Side-chain changes in a minibinder designed against flagellar assembly factor FliW 1

The binder covered a surface of FliW 1 made largely of loops, with short stretches of helix and strand, where hydrophobic side chains lay among charged ones. It was a 91-residue helical minibinder that met this surface mainly through its first helix. All structures and effects on binding described here were computed, and none was measured.

Target sequence: MIFEVKSPILGFESVAKMKLEKIDDLFMKLYNAEGEVPHFTLVNPFLLREYEFDVPASIKILLDLSDAKNLLIANIMVIQQPIENSTINFLAPLIFNFDNLTMAQVVLDSTQYPLYSLNEPIGKYYDKEEAQKGEQAAPVRDSQKK

Starting binder sequence: HEMSEEERERRRNRRVKRLLKIAYHDMKYIYKYEGGTDPELKEIIEMAKEVLEDFDINSPKFKELIKKIKEYSKKNGAAPKEVFKEILELL

Here is the predicted structure of the unmutated complex.
């Protein structure tokens, strides 16, 4: 499913369209729809922790959130070795509006959200069963078999 | 064979709970951005919170919640989330 980027991911301002692909209930892939890079692993934060934030008015307008009925909130995860040390950026969530196929990155003020971190290890939130699923479902770069 | 069926049922129930948790949080954001004025959505959110506190897929509370979600989705012309379609397929 391809989304129009209304507010860019920091560092990738030239990317106009991104493709979202579900791996499982927790993990997703997000990649440039019009090029080879960038490629991101996303995680659904609601399976890991309590997670709430206010969306700036500009983003609400850009994504038409007042009429949205189908939203996805996800966070970028940077894969590390071992996998439980992979880090999640809770200060820069992505919002996807499935009704109009738009997306944006929201950058949160760390002084307003002192409990959120740019690089929180996912192993802090894994239980034993989720850790097993995460290892089995971890994204495989360029592997053809899923 | 009772153990195999019980294990399969436990996995399904856990996945339904996970999907409902996602849907609950997504509905809270949807409700917030529509202005906090949809009383039916507010009721569904509150029911989902109660169901998640003591999750039992066979409970009357869960069955009533699913009925409310179906009615809400039909009234609005489509399922409000793909995750609801996945939950219904597991039931």
């Amino acid at each position: 499913m391809i989304f129009e980027v209304k507010s860019p991911i920091l560092g990738f301002e030239s990317v106009a369209k991104m493709k979202l692909e579900k791996i499982d209930d927790l993990f997703m892939k997000l990649y440039n729809a019009e090029g080879e890079v960038p490629h991101f692993t996303l995680v659904n934060p609601f399976l890991l922790r309590e997670y709430e934030f206010d969306v700036p008015a500009s983003i609400k307008i850009l994504l038409d959130l007042s009429d949205a009925k189908n939203l996805l909130i996800a966070n970028i995860m940077v894969i590390q070795q071992p996998i439980e040390n992979s880090t999640i950026n809770f200060l820069a969530p992505l919002i996807f509006n499935f009704d109009n196929l738009t997306m944006a990155q929201v950058v949160l003020d760390s002084t307003q959200y002192p409990l959120y971190s740019l690089n929180e290890p996912i192993g802090k939130y894994y239980d034993k069963e989720e850790a097993q699923k995460g290892e089995q479902a971890a994204p495989v770069r360029d592997s053809q078999k899923k | 064979h009772e153990m195999s069926e019980e294990e399969r049922e436990r996995r399904r129930n856990r996945r339904v709970k996970r999907l409902l948790k996602i849907a609950y949080h997504d509905m809270k954001y949807i409700y917030k951005y529509e202005g906090g004025t949809d009383p039916e959505l507010k009721e569904i959110i509150e029911m989902a919170k109660e169901v998640l506190e003591d999750f039992d897929i066979n409970s009357p509370k869960f069955k009533e919640l699913i009925k409310k979600i179906k009615e809400y989705s039909k009234k609005n012309g489509a399922a409000p989330k793909e995750v609801f379609k996945e939950i219904l397929e597991l039931l």

The starting design was the first running best. Each trial made one or more swaps in the running best and was compared with it. Swaps always refer to the binder, and target residues are identified as such.

Trial 1 made the swap R15N, which was predicted to make the binder bind the target worse. R15, in the first helix, had rested against target D25 and formed a salt bridge with it, despite the like charge of target K22 nearby. The variant had no reliable bound structure. Asparagine is shorter and uncharged, so the lost salt bridge probably outweighed any relief of repulsion.

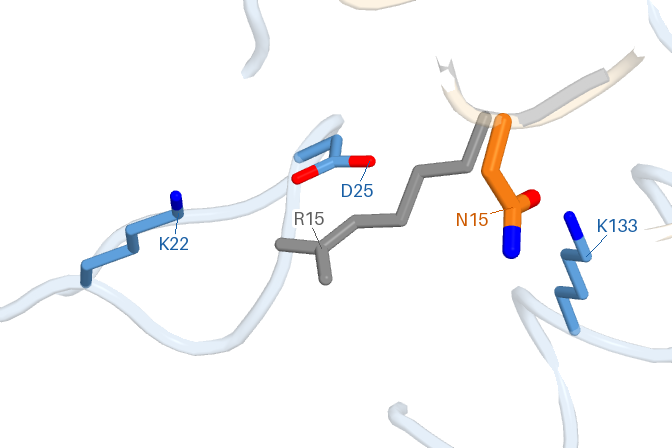
R15N overlaid on the earlier pose near target K22, D25 and K133, with the old side chain gray, the new one orange and target residues blue. Each close-up shows one of several predicted models, with close polar atoms joined by dashes; only those that persist from model to model count as bonds in the text.

With H1N, Y29L, Y33E and E86A in trial 2, the binder was expected to hold the target less firmly. In the first helix, Y29 had lain against target F46, F53 and I73, and Y33 against target V55, K60 and L65, each also hydrogen bonding to the target backbone. E86, in the fourth helix, had paired with target K22, while H1 had no stable contact. The variant could not be placed with confidence. Losing both rings and bringing an acid into a largely nonpolar site may have been costly, but no swap was isolated.

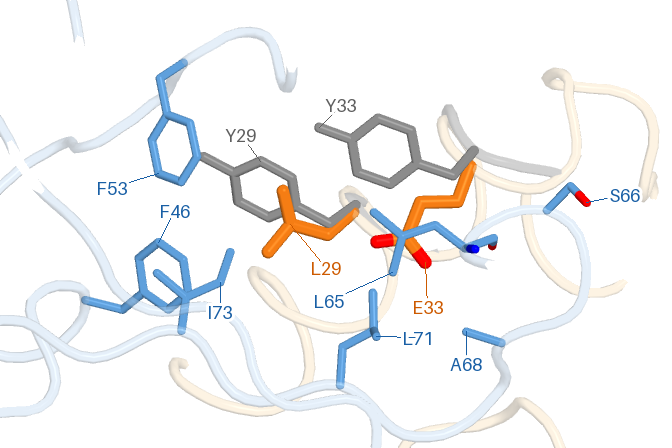
Y29L and Y33E overlaid on the earlier pose near target F46, F53, L65 and I73.

In the K81D and E86R variant of trial 3, predicted recognition of the target was poorer. K81, in the fourth helix, had touched target N70 and hydrogen bonded to the backbone of target L71. The binder now took a different pose, with D81 making no lasting contact and R86 lying against target I79, Q81 and I83. Either charge reversal could have disfavored the original placement, and an arginine at 86 would have faced the positive target K22 there.

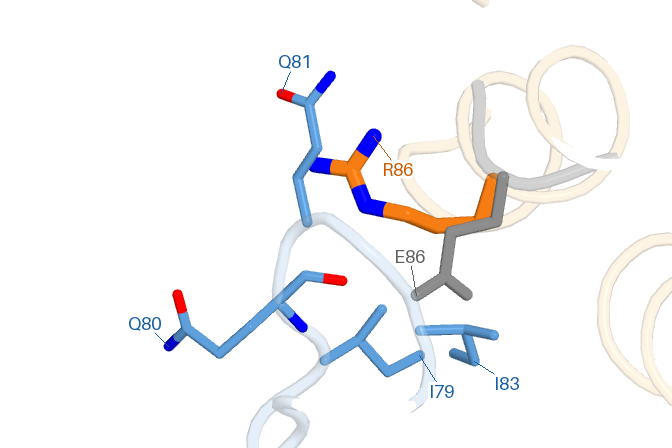
E86R near target I79, Q81 and I83, with the old binder overlaid on the new pose.

Y29R, P80L, K81M and E86I, applied together in trial 4, yielded a much looser predicted binder. No dependable pose remained. The swaps put a charge at the hydrophobic site of Y29, removed the polar ends of K81 and E86, and replaced a loop proline that had grazed target N70. Burying arginine is generally unfavorable, though its share of the loss was unknown.

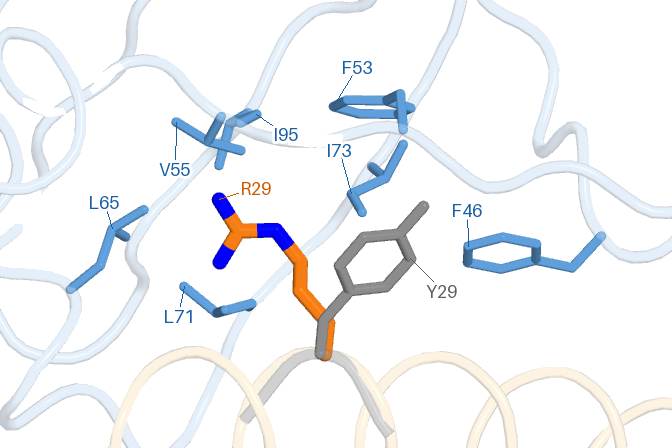
Y29R overlaid on the earlier pose near target F46, F53, V55 and I73.

Trial 5 checked I30A in silico, and it looked like a large downgrade. I30, in the first helix, had packed against target K69 and L71, and with alanine the model found no convincing complex. Since this swap was made alone, it suggested that the interface depended on isoleucine's bulk to cover the leucine and the aliphatic part of the lysine.

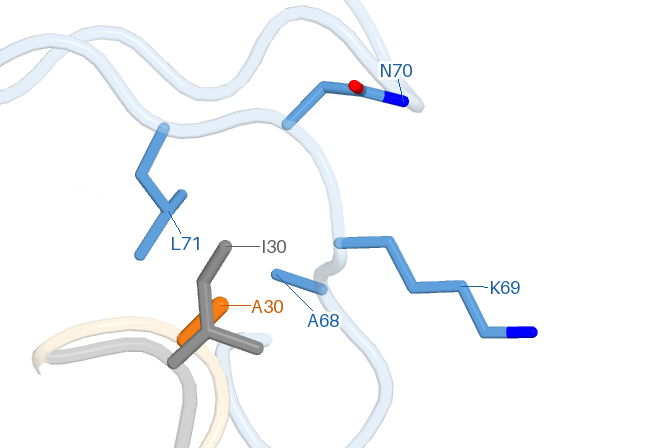
I30A beside target A68, K69, N70 and L71.

R18E, Y29F, I30V and E86Y, when placed in the running best in trial 6, shifted predicted binding very unfavorably. The placement became uncertain. R18, in the first helix, had leaned on target L47, and glutamate brought a negative charge to the neighborhood of target D25. The other swaps removed the hydroxyl of Y29, a methyl group of I30 and the salt bridge of E86. Their effects could not be separated.

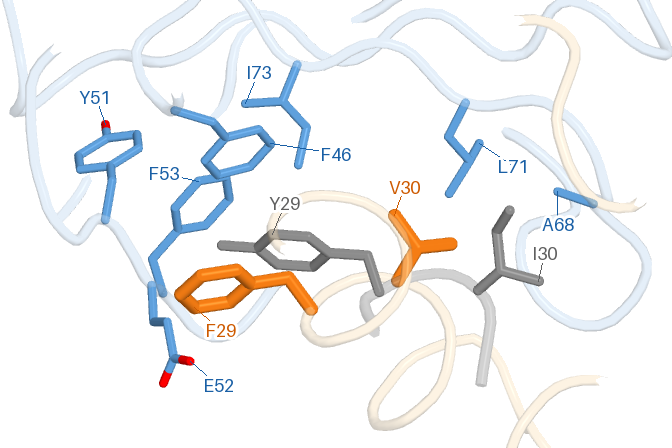
Y29F and I30V overlaid on the earlier pose near target F46, F53, L71 and I73.

Given K32R and Y33S in trial 7, the binder was predicted to bind the target worse. K32, in the first helix, had formed a salt bridge with target D54, and the variant had no well-defined pose. Arginine kept the charge but changed its geometry, while serine was probably too small to cover target V55 and L65 as Y33 had. Either could have contributed.

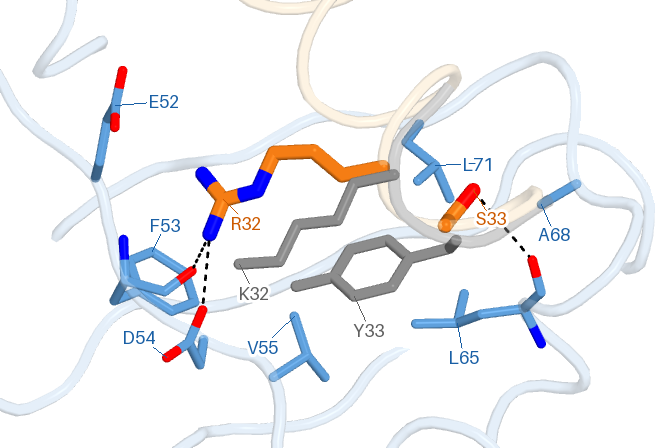
Y33S and K32R near target D54, V55 and L65.

With Y33M and E34Q in trial 8, the binder held the target more firmly in the model. M33 kept the tyrosine's packing against target V55, K60 and L65, although the hydrogen bond to the backbone of target V55 was lost. E34 had only brushed target S66, whereas Q34 hydrogen bonded to the backbone of target A68. A flexible nonpolar chain apparently sufficed at 33, and an amide can donate a hydrogen bond where a carboxylate cannot. Both swaps were carried forward, sharing the credit.

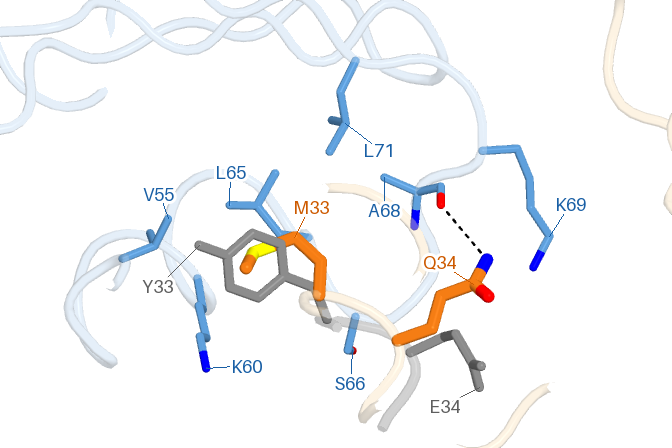
Y33M and E34Q near target V55, K60, L65 and A68.

In the I30L, K32R, A78V and E86Q variant of trial 9, computed recognition of the target was poorer. L30 still touched target K69 but no longer target L71. R32 kept a hydrogen bond that K32 had been making to the backbone of target F53, but lost the salt bridge with target D54. Q86 gave up the salt bridge with target K22, and loop residue V78 met target K69 as alanine had. Several conservative swaps thus each shed a contact, and the losses may have added up.

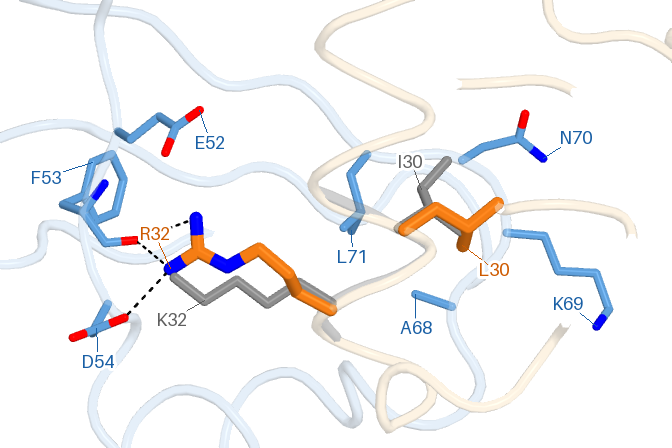
I30L and K32R near target F53, D54, K69 and L71.

R18L, applied alone in trial 10, yielded a far looser binder in the prediction. In the running best, R18 both formed a salt bridge with target D25 and packed against target L47. The leucine variant had no trustworthy pose. Leucine offers nonpolar surface but lacks arginine's reach and charge, which this position appeared to need.

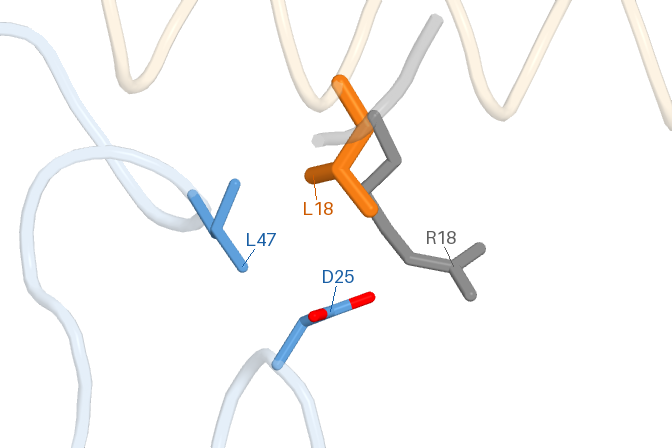
R18L beside target D25 and L47.

Checked in silico in trial 11, D26Y with K32R looked like a large downgrade. D26, in the first helix, had made only marginal contact with target F46 and L71. No confident complex emerged. Tyrosine may have been too large for that space, but K32R could also have disturbed the pairing with target D54.

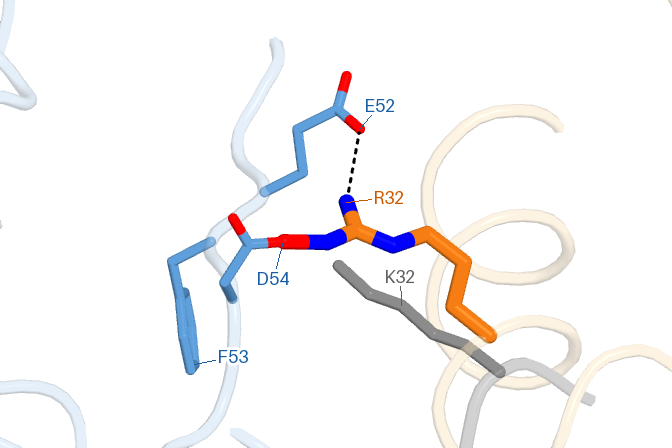
K32R beside target E52, F53 and D54.

D26N, when placed in the running best in trial 12, shifted predicted binding favorably. N26 touched target F46 and L71 as lightly as aspartate had, so the contacts did not explain the gain. One possibility was that a neutral amide of similar size cost less to shield from water beside these hydrophobic residues. The swap was carried forward.

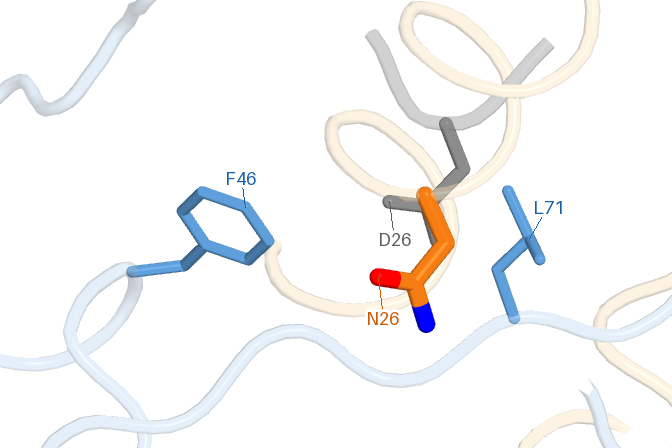
D26N beside target F46 and L71.

Given I30V, K32E, Q34Y and E86P in trial 13, the binder was expected to bind the target far worse. Its position on the target was unresolved. The swaps trimmed the side chain covering target L71, set an acid opposite target D54, replaced the amide bonded to target A68, and put a helix-breaking proline in place of the partner of target K22. Any of these could have mattered.

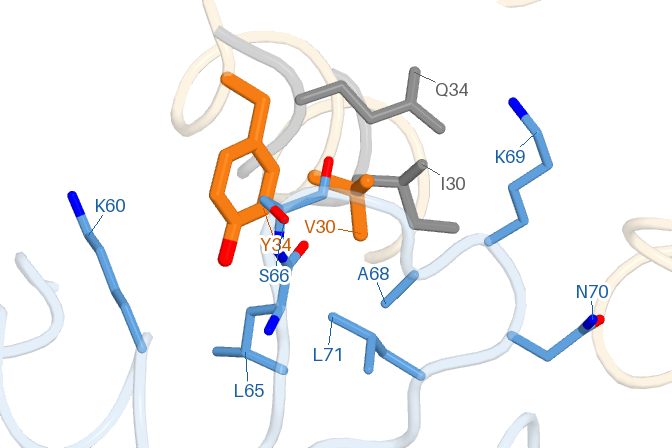
Q34Y and I30V near target A68, K69 and L71.

With K21R and I22H in trial 14, the modelled binder held the target much less firmly. In the first helix, K21 had only skimmed target F46, while I22 had sat against target N44 and L47. The variant gave no reliable structure of the complex. A polar ring replacing a well-packed isoleucine seemed the likelier cause, although neither swap was tried alone.

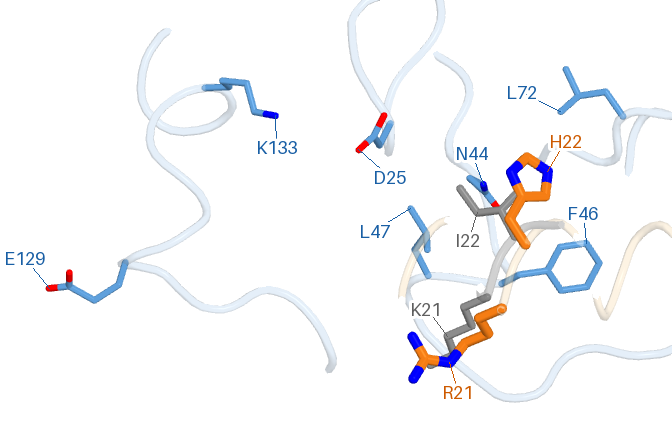
I22H and K21R near target N44, F46 and L47.

In the N26L and S73H variant of trial 15, predicted recognition of the target was essentially intact. L26 packed against target F46 more fully than N26 had, and position 73, in the third helix, made no persistent contact as either residue. Position 26 therefore seemed to accept a neutral side chain of moderate size, polar or not. The running best was kept.

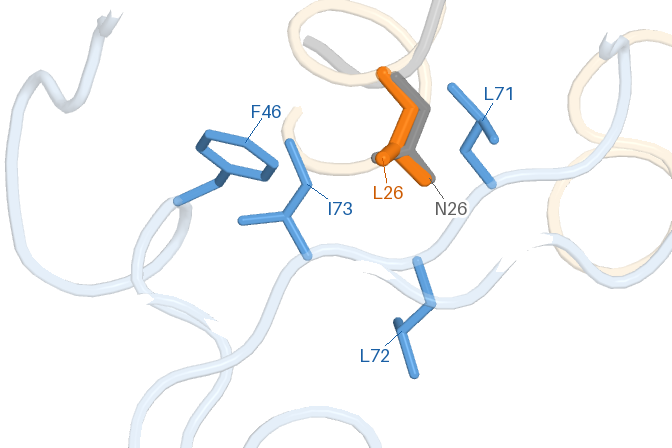
N26L near target F46, L71 and I73.

R10D, Y29F, S73H and A79F, applied together in trial 16, yielded a tighter predicted binder. Positions 10 and 73 stayed clear of the target. F29 gave up the tyrosine's hydrogen bonds to the backbone of target Y51 and F53 and its contact with target F46, and settled among target F53, V55, L71 and I73. Loop residue F79 stayed against target K69, but lost alanine's backbone hydrogen bond to it and the contact with target N70.

Elsewhere, binder K28 gained a salt bridge with target E50, and the backbone of binder A78 bonded to target N70. Binder M33 moved from target V55 and K60 toward target L71, and binder I22 left target N44. The interface appeared to have resettled around a more deeply seated ring. All four swaps were carried forward, with none yet isolated.

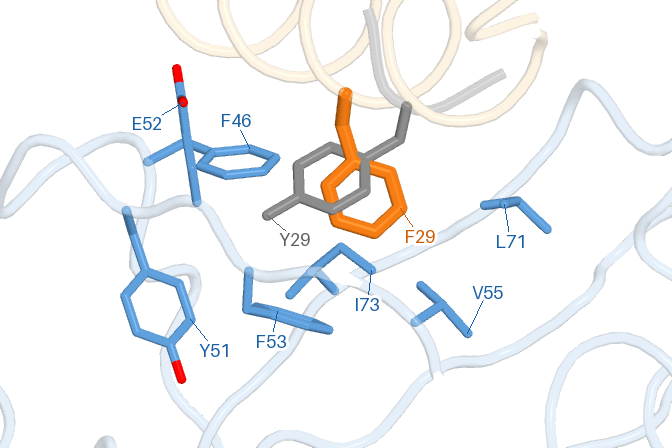
Y29F among target F46, F53, V55, L71 and I73.

Trial 17 checked R18M in silico, and it looked like a downgrade. M18 touched target D25 and L47 but could not form the salt bridge, and the contact with target G134 disappeared. Binder K28 also lost target E50, and binder M33 slid back toward target V55 and K60. Together with R18L, this suggested that a long nonpolar chain supplied the packing but could not replace the charge.

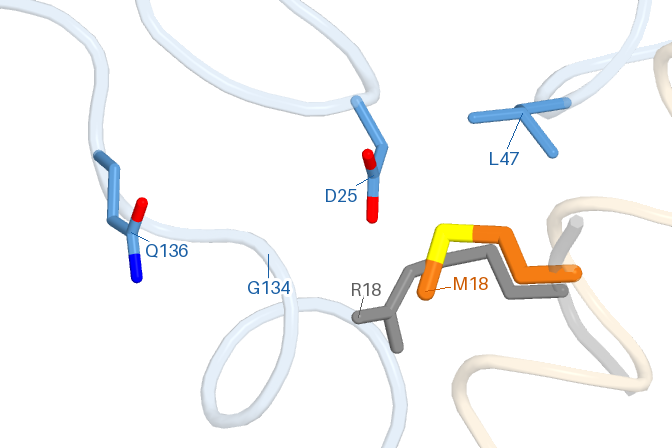
R18M near target D25, L47 and G134.

F29Y, when placed in the running best in trial 18, shifted computed binding unfavorably. Tyrosine regained target F46 and the hydrogen bond to the backbone of target F53, but lost target V55 and L71. The gains made by binder K28, M33 and A78 in trial 16 were reversed as well. This swap isolated the hydroxyl, which seemed to hold the ring out of the hydrophobic pocket. Phenylalanine was thus preferred in this background, and its presence in trial 6 had evidently not offset the accompanying swaps.

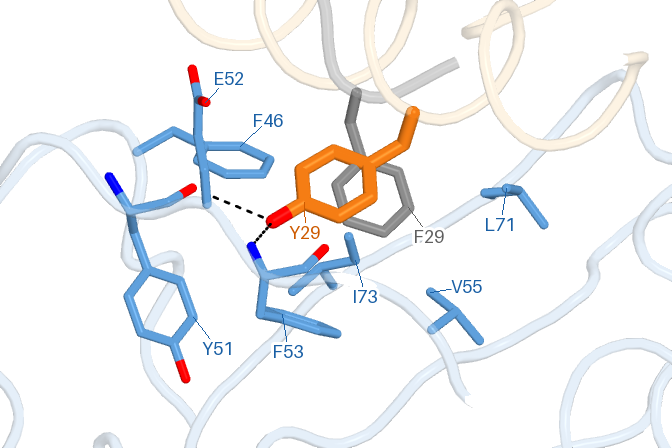
F29Y among target F46, F53, V55, L71 and I73.

Given K32F in trial 19, the binder was predicted to bind the target worse. The salt bridge with target D54 was lost, F32 found no stable partner, and the backbone bond from binder A78 to target N70 also disappeared. An aromatic ring apparently had little to offer this acidic edge of the site.

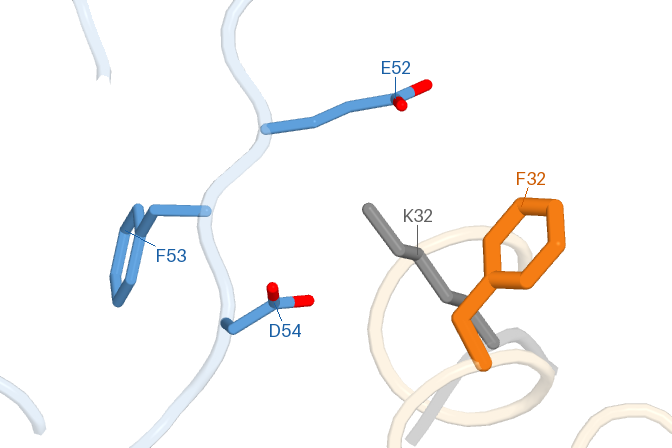
K32F beside target E52, F53 and D54.

The best design overall came from trial 16 and was predicted to bind far better than the start, with a confidently modelled interface. It carried R10D, D26N, Y29F, Y33M, E34Q, S73H and A79F.

Final binder sequence: HEMSEEEREDRRNRRVKRLLKIAYHNMKFIYKMQGGTDPELKEIIEMAKEVLEDFDINSPKFKELIKKIKEYHKKNGAFPKEVFKEILELL

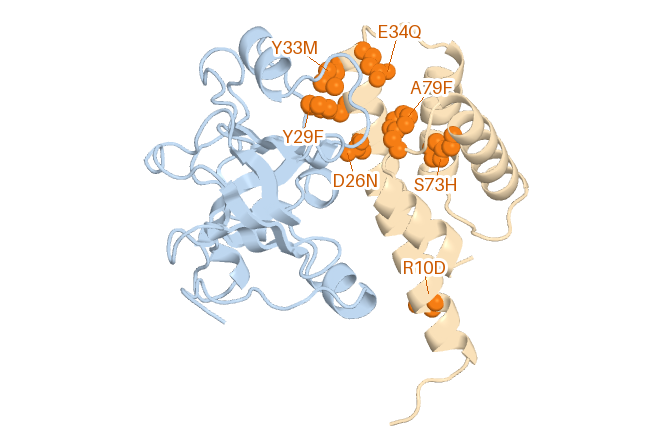
The final complex, with the target pale blue, the binder pale orange and the side chains that differ from the start shown as orange spheres.

The predictions favored a hydrophobic center on the binder's first helix, with phenylalanine at 29 among target F53, V55, L71 and I73, and isoleucine at 30 against target K69 and L71. Isoleucine at 22 against target L47 and methionine at 33 against target L65 and L71 extended this center, though they were tested only in combinations. Position 26 favored a neutral residue of moderate size, and in the final model N26 packed against target F46 and hydrogen bonded to the backbone of target L71.

Around the center, the predictions favored complementary charges: arginines at 15 and 18 for target D25, and lysine at 32 for target D54. In the final model, binder K28 also paired with target E50 and E52 and binder E86 with target K22, while the binder backbone from 76 to 81 hydrogen bonded to target K69 and N70. The predictions argued against shrinking position 30, restoring the hydroxyl at 29 or the acid at 26, and exchanging the basic residues at 15, 18 or 32 for uncharged ones. Variants that put charged or strongly polar side chains into the hydrophobic center also fared poorly, although always alongside other swaps.